# Side chains at the interface: a minibinder for a Bacillales DNA-binding protein

The target is a DNA-binding protein from Bacillales, or possibly one domain of it.

Target sequence: MANGTIIIPGMGDQTDADKISRALHDTWGIRSAEVALDRKEAVVAYDELAASMRDFQQAVLDLGFEIKTGDGESIESFHDWHLEDK

The binder is a minibinder of 92 residues.

Starting sequence: SRRLREALEELRGMVDFVIRVAERSGMSEDVIDPLERLRGRIEEVLRDPSPENRLLLKVATRRHHRNLGFVPMTGGELEEAERIFERAIRAL

Computed backbone of the complex, before any changes:
């Protein structure tokens, strides 16, 4: 069990927050996701054997939001990391 | 939108199959619950193919597509599942 935070500066309203929450909960390995519009962040808890923070970050990126990492789970790189290949 | 409907009906059938394999294999609810949500998302788009619903389904389908290999399917089953998921992603 692991958790981590995704900072989403472009989350402008509750509609955005709802989309982000739905995408995170639809992602393999998710246990819980708490999306805070006022703090512009999402906190995920997940099965680290099935997923990594990169999976949740990519789900948010695929919706069209930019992200920054918060405290918690590490990311390999913010520069052009691609998860499209296996 | 007949092409989208056909692709999503096929995807729904495959997702049902993947859920059954995951359950039979004793995989955790952390895998099964999102797969069940994916199925519900598919049905939502079949009822209401709005751009938002399609985007959400496309994102969810991409996430599961990358992780199909964790479900203990045969090689033929996995190849078919990957093809069906890819077809749906293209249609969305």
């Amino acid at each position: 069990m692991a958790n981590g935070t995704i900072i989403i500066p472009g989350m402008g309203d509750q509609t955005d927050a709802d989309k982000i929450s739905r995408a995170l909960h639809d992602t393999w390995g998710i246990r819980s996701a708490e999306v805070a519009l006022d703090r512009k962040e999402a906190v995920v808890a997940y099965d680290e054997l099935a997923a990594s923070m990169r999976d949740f970050q990519q789900a948010v990126l695929d919706l069209g939001f930019e992200i920054k990492t918060g405290d918690g789970e590490s990311i390999e790189s913010f520069h052009d990391w691609h998860l499209e290949d296996k | 939108s007949r092409r989208l409907r056909e692709a999503l009906e096929e995807l729904r059938g495959m997702v049902d199959f993947v859920i059954r394999v995951a359950e039979r294999s004793g995989m955790s609810e952390d895998v099964i619950d999102p797969l069940e949500r994916l199925r519900g998302r598919i049905e939502e788009v079949l009822r209401d193919p709005s751009p938002e619903n399609r985007l959400l389904l496309k994102v969810a389908t991409r996430r599961h597509h990358r992780n199909l290999g964790f479900v203990p399917m045969t090689g033929g089953e996995l190849e078919e599942a990957e093809r069906i998921f890819e077809r749906a992603i293209r249609a969305l």

The site spans two target helices, one carrying K19, R22 and D26, the other Q58, A59, D62 and L63. It also takes in the loop from T27 to I30, the strand residue R31, and a second loop bearing D47 and A50. The binder faces this surface mainly with its helices 2 and 3.

Every structure and every effect on binding described here comes from computation, not from experiment. Each variant is compared with the reference, meaning the best design so far, which is initially the starting sequence.

## 1. F70Q

F70Q ranks far higher than the starting design and becomes the reference. On binder helix 3, phenylalanine only grazes target W28. Glutamine lies against target W28 and A50, hydrogen bonding to the former and to the backbone of the latter. Its flexible amide plausibly reaches polar partners that a phenyl ring cannot use.

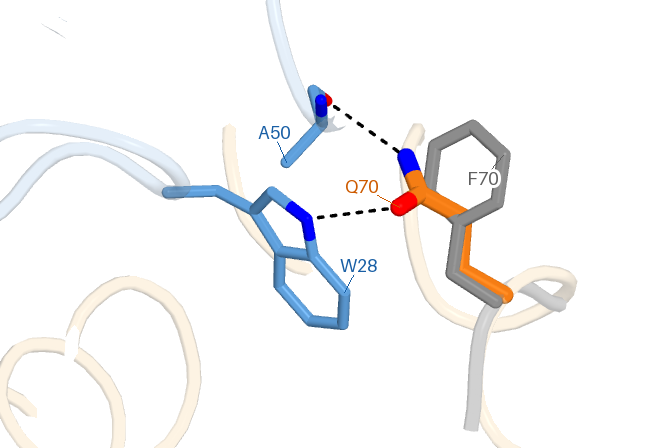
F70Q beside target W28 and A50, with the old side chain gray, the new one orange and target residues blue. Dashes in these pictures mark polar contacts in a single prediction; a bond that most other predictions lack is treated as absent in the text.

## 2. Q70Y

With Q70Y, the design ranks far worse, so glutamine stays. Tyrosine makes neither of glutamine's hydrogen bonds and scarcely reaches target W28. Binder D30 also loses its backbone hydrogen bond to target G29. A hydroxyl at the tip of a rigid ring apparently cannot stand in for the amide.

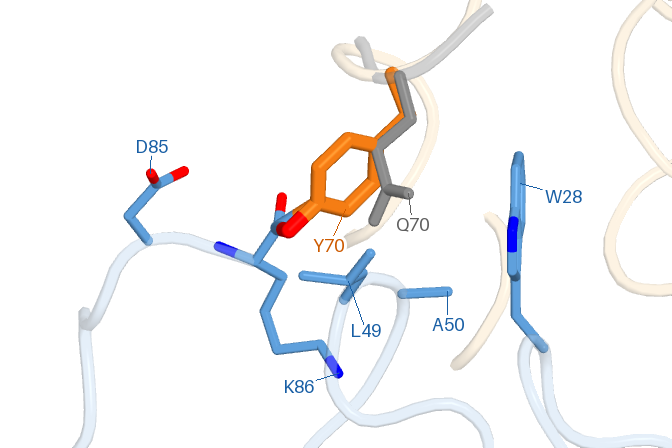
Q70Y with target W28, L49 and A50 among the residues drawn.

## 3. L35F

L35F is predicted to be harmful and is set aside. On binder helix 2, phenylalanine rests against target W28, which leucine only brushes. However, binder D30 loses its backbone bond to target G29 and its packing against target D47. The larger ring may gain its contact by unseating the start of the helix.

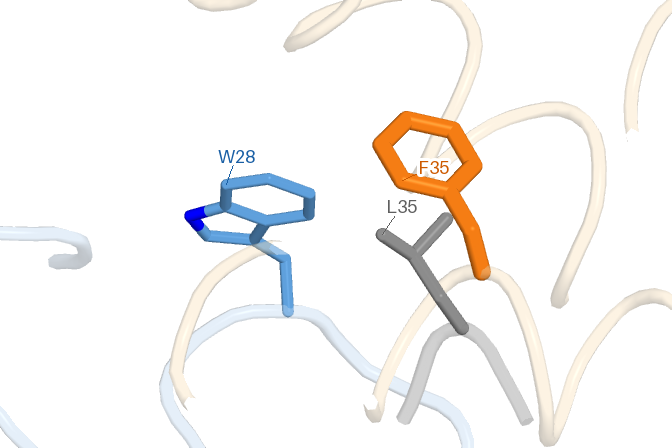
L35F next to target W28.

## 4. L55I

The L55I variant ranks far lower, and leucine is retained. On binder helix 3, leucine sits against target L63, whereas isoleucine makes only glancing contact with target D62 and L63. The two side chains are isomers, so shape is the likely cause: branching nearer the backbone changes where the hydrophobic bulk lies.

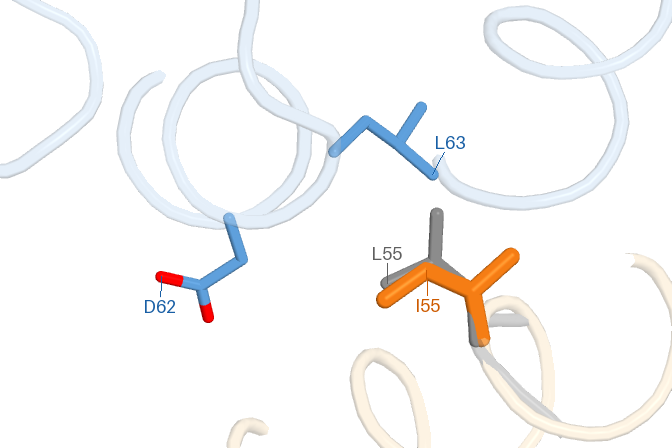
L55I opposite target D62 and L63.

## 5. D30L

D30L ranks lower than the reference and is not kept. On binder helix 2, aspartate forms a salt bridge with target R31 but lies near the negatively charged target D47. Leucine removes both charge interactions while preserving the backbone bond to target G29. Packing against G29 is lost, as is the hydrogen bond from binder Q70 to target W28. Leucine may be too bulky here.

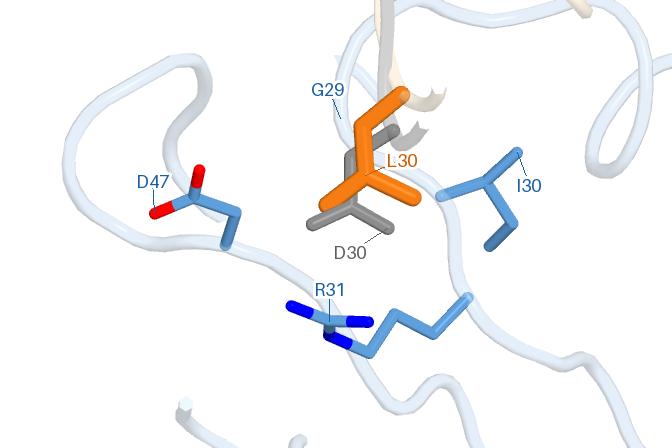
D30L with target G29, I30, R31 and D47.

## 6. D30A

D30A ranks far better and joins F70Q in the reference. Alanine keeps both the backbone bond and the packing with target G29, and binder S28 gains a hydrogen bond to target D47. The salt bridge to target R31 goes, along with the repulsion from D47. Since leucine also removes the charge, the benefit probably depends on being small as well as neutral.

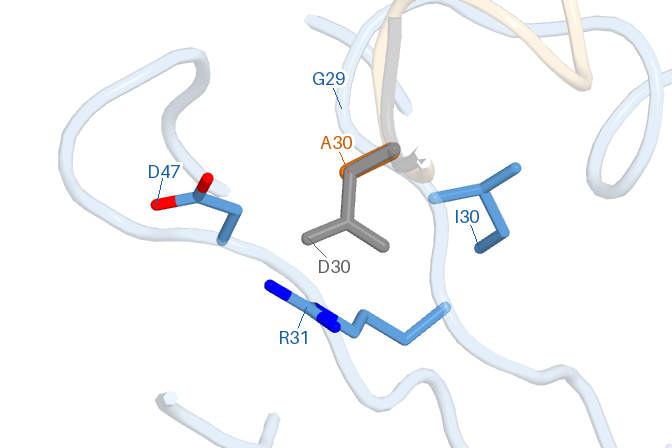
D30A with target G29, I30, R31 and D47.

## 7. R63S

R63S is predicted to be helpful and is carried forward. Arginine on binder helix 3 lies across target T27, Q58 and A59. Serine retains the T27 contact and hydrogen bonds to the backbone of target W28.

Neighbouring contacts rearrange too: binder M27 meets target W28 while binder P34 and L35 leave it, and binder E29 forms a salt bridge with target R31. The short polar side chain may let the target loop settle more favorably.

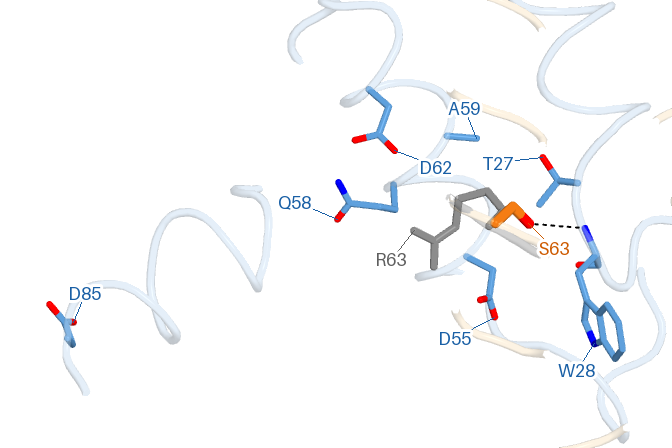
R63S with nearby target residues, including T27, W28, Q58 and A59.

## 8. R66Y

R66Y leaves the ranking about where it is, and the reference keeps arginine. Arginine on binder helix 3 touches target Q58, while tyrosine only skims target D55. The Q58 contact therefore seems to contribute little.

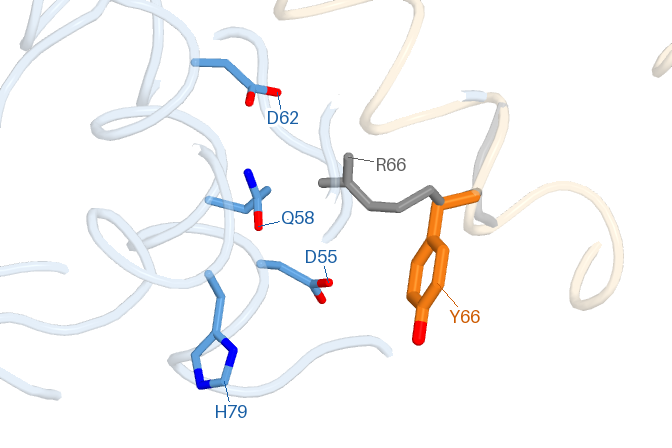
R66Y near target D55, Q58, D62 and H79.

## 9. R41E

The R41E variant is predicted to bind more weakly and is dropped. Arginine on binder helix 2 pairs with target D26 while sitting near the positive target R22. Glutamate reverses this, pairing with R22 beside the negative D26. The exchange looks even locally, but binder E29 loses its salt bridge to target R31 and binder M27 leaves target W28, which may account for the cost.

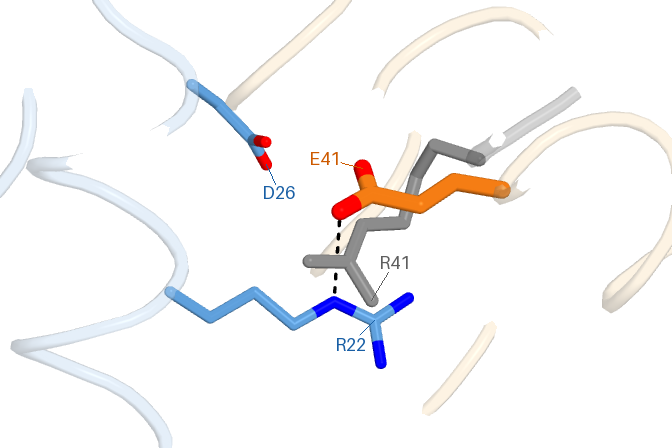
R41E facing target R22 and D26.

## 10. G40D

G40D is predicted to be harmless but brings no gain, so glycine remains. Neither residue holds a lasting contact with the target from this position on binder helix 2. The salt bridge between binder E52 and target R22 disappears without evident penalty.

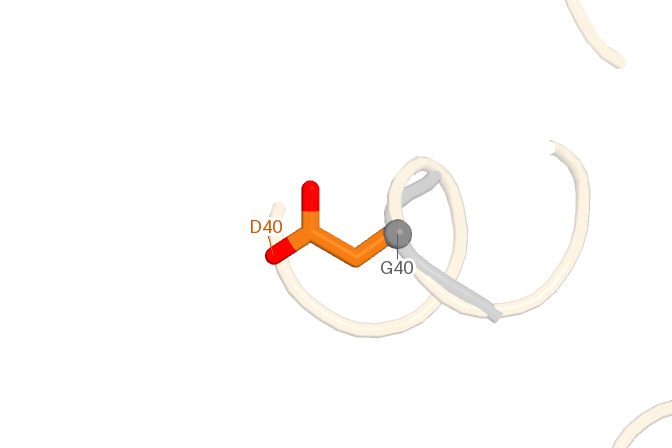
G40D on the binder, with no target residue near enough to draw.

## 11. A30V

A30V ranks worse, leaving alanine in place. Valine still touches target D47 but gives up the backbone bond to target G29 and the packing against G29 and R31. Binder S28 also loses its bond to D47. As with leucine, the likely problem is bulk where the two backbones approach closely.

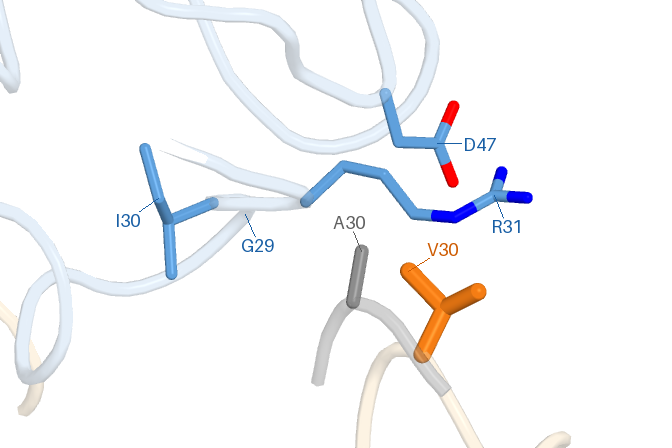
A30V with target G29, I30, R31 and D47.

## 12. N67W

N67W is predicted to be very harmful and is not adopted. Both side chains contact target W28 from binder helix 3, but with tryptophan the binder shifts on the target. Binder M27, S28 and E29 lose contacts with target W28, D47 and R31, respectively. This suggests that the indole cannot fit without displacing the binder.

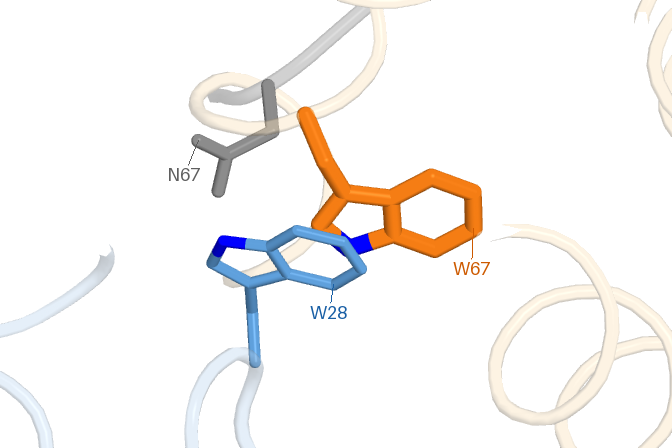
N67W beside target W28, with the old binder laid onto the new pose.

## 13. P34S

P34S ranks about level with the reference, which keeps proline. On binder helix 2, proline rests on target T27 and I30. Serine instead touches target W28 and hydrogen bonds to the backbone of target G29. Binder A30 loses its own bond to G29 and binder E29 its salt bridge, so gains and losses may cancel.

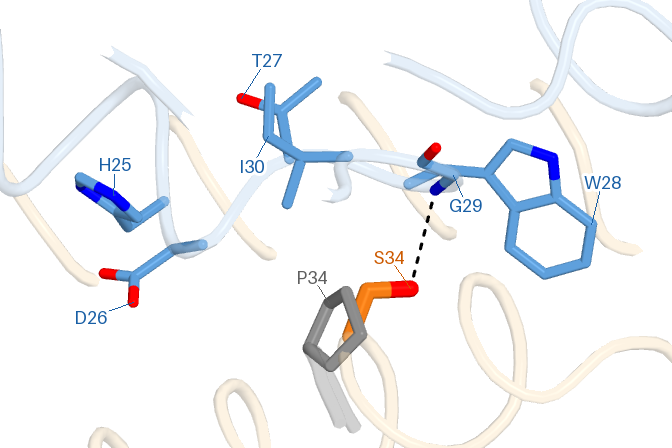
P34S alongside the target stretch from H25 to I30.

## 14. Q70W

Q70W makes little difference to the ranking, and glutamine is kept. Tryptophan maintains packing against target W28 but lacks the bond to the backbone of target A50, so that bond is not essential. The two better residues at this position both pack against W28, which phenylalanine and tyrosine hardly reach. That contact may be what matters most.

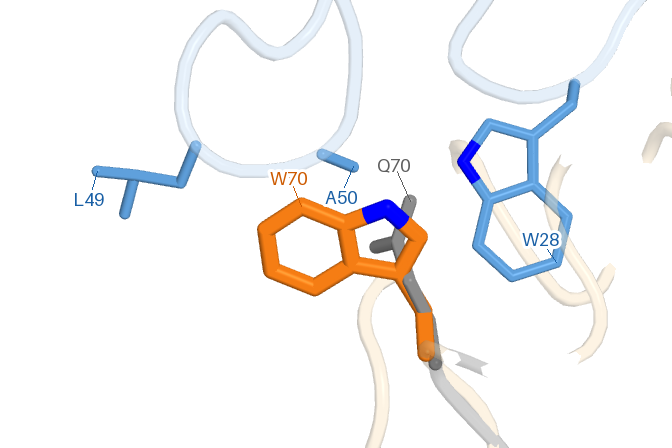
Q70W with target W28, L49 and A50.

## 15. E52Q

The ranking is essentially unchanged by E52Q, which is not carried forward. Glutamine on binder helix 3 preserves the contact with target K19 but cannot form glutamate's salt bridge with target R22. As G40D also suggests, this ion pair appears dispensable.

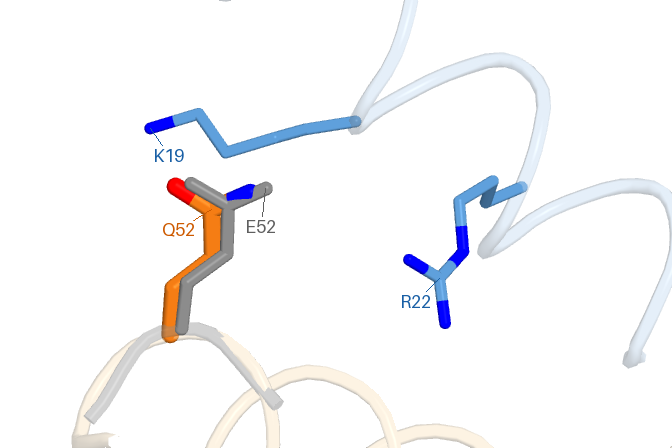
E52Q near target K19 and R22.

## 16. A60Y

A60Y ranks far lower and is discarded. Alanine on binder helix 3 sits against target D26, and tyrosine extends to target R22 and A23 as well. Although some other contacts appear, binder M27 leaves target W28 and binder E29 leaves target R31. The ring probably acts as a wedge, adding local contact at the expense of overall fit.

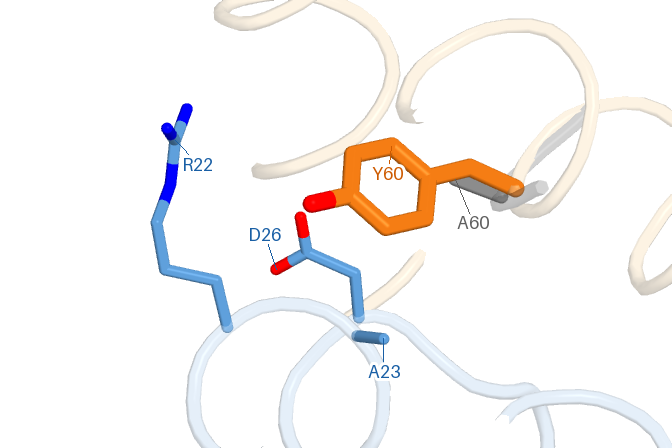
A60Y with target R22, A23 and D26.

## 17. V31Y

Weaker binding is predicted for V31Y, so valine stays. Tyrosine on binder helix 2 keeps the contact with target W28 and adds target A50. Meanwhile binder M27 loses W28, and binder E29 and A30 no longer pack against target R31. Extra bulk again seems to disturb the start of this helix.

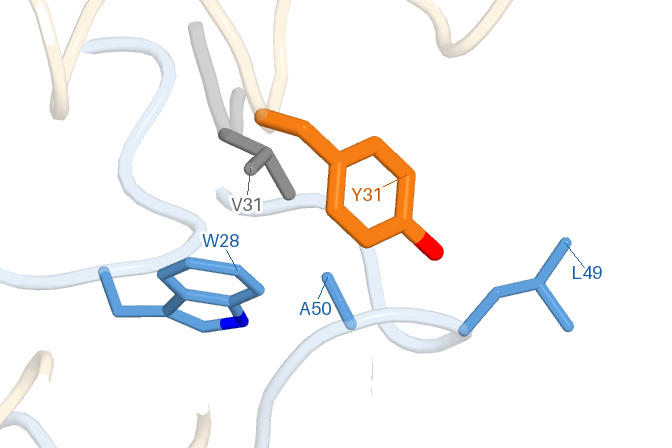
V31Y beside target W28, L49 and A50.

## 18. L56I

L56I is predicted to be harmless, though it does not displace the reference. Leucine on binder helix 3 contacts target R22 and A23, while isoleucine contacts target K19. The same edit is very costly at binder position 55, perhaps because isoleucine finds no firm replacement contact there.

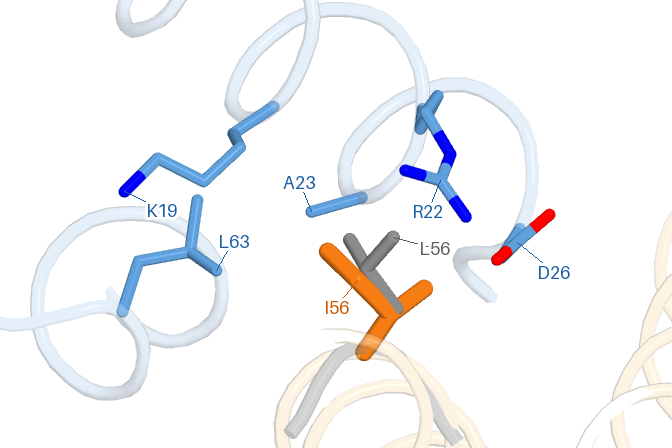
L56I with target K19, R22, A23, D26 and L63.

## 19. H64V

H64V ranks about the same, and histidine remains. Valine on binder helix 3 still meets target W28 but cannot make histidine's hydrogen bond to the backbone of target D26. Binder P34 and L35 gain contact with W28 as binder M27 loses it, a repacking that may offset the missing bond.

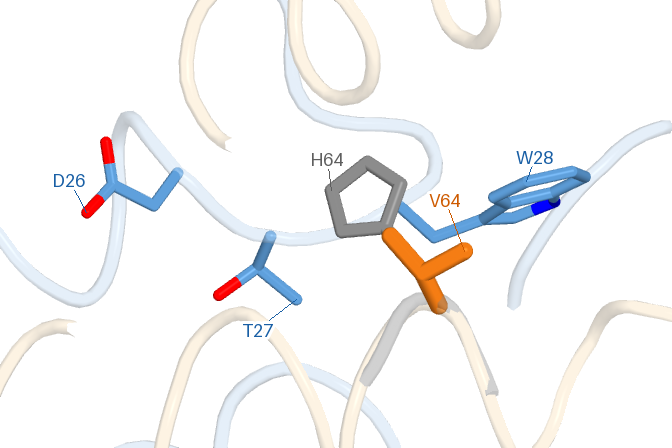
H64V next to target D26, T27 and W28.

## The best design and what the target wants

The best design is variant 7, carrying D30A/R63S/F70Q. It ranks far higher than the start, and its interface is predicted with confidence.

Final sequence: SRRLREALEELRGMVDFVIRVAERSGMSEAVIDPLERLRGRIEEVLRDPSPENRLLLKVATRSHHRNLGQVPMTGGELEEAERIFERAIRAL

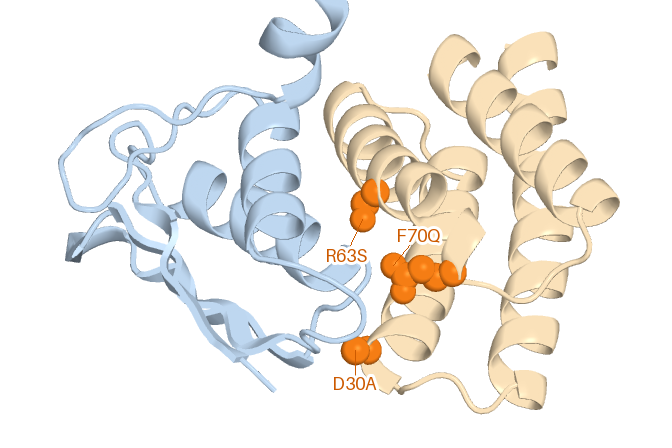
The whole final complex, with the target pale blue, the binder pale orange and side chains that differ from the start as orange spheres.

The predictions favor a binder that fits closely around target W28 and its loop. Binder M27, V31, H64, N67, Q70 and V71 surround that tryptophan, while binder A30 and S63 hydrogen bond to the loop's backbone. Small, neutral alanine suits binder position 30, serine is preferred to arginine at 63, and position 70 needs a side chain that packs against W28, as glutamine and tryptophan do. Along the target helices, the models favor leucine at binder position 55 against target L63, and arginine over glutamate at 41, opposite target D26.

Binder positions 34, 40, 52, 56, 64 and 66 each tolerate the one replacement tried. The predictions argue against isoleucine at 55, phenylalanine or tyrosine at 70, and added bulk at 30, 31, 35, 60 and 67. Larger side chains there may gain contacts of their own, but they repeatedly cost contacts around the start of binder helix 2, where the design meets target W28, G29, R31 and D47.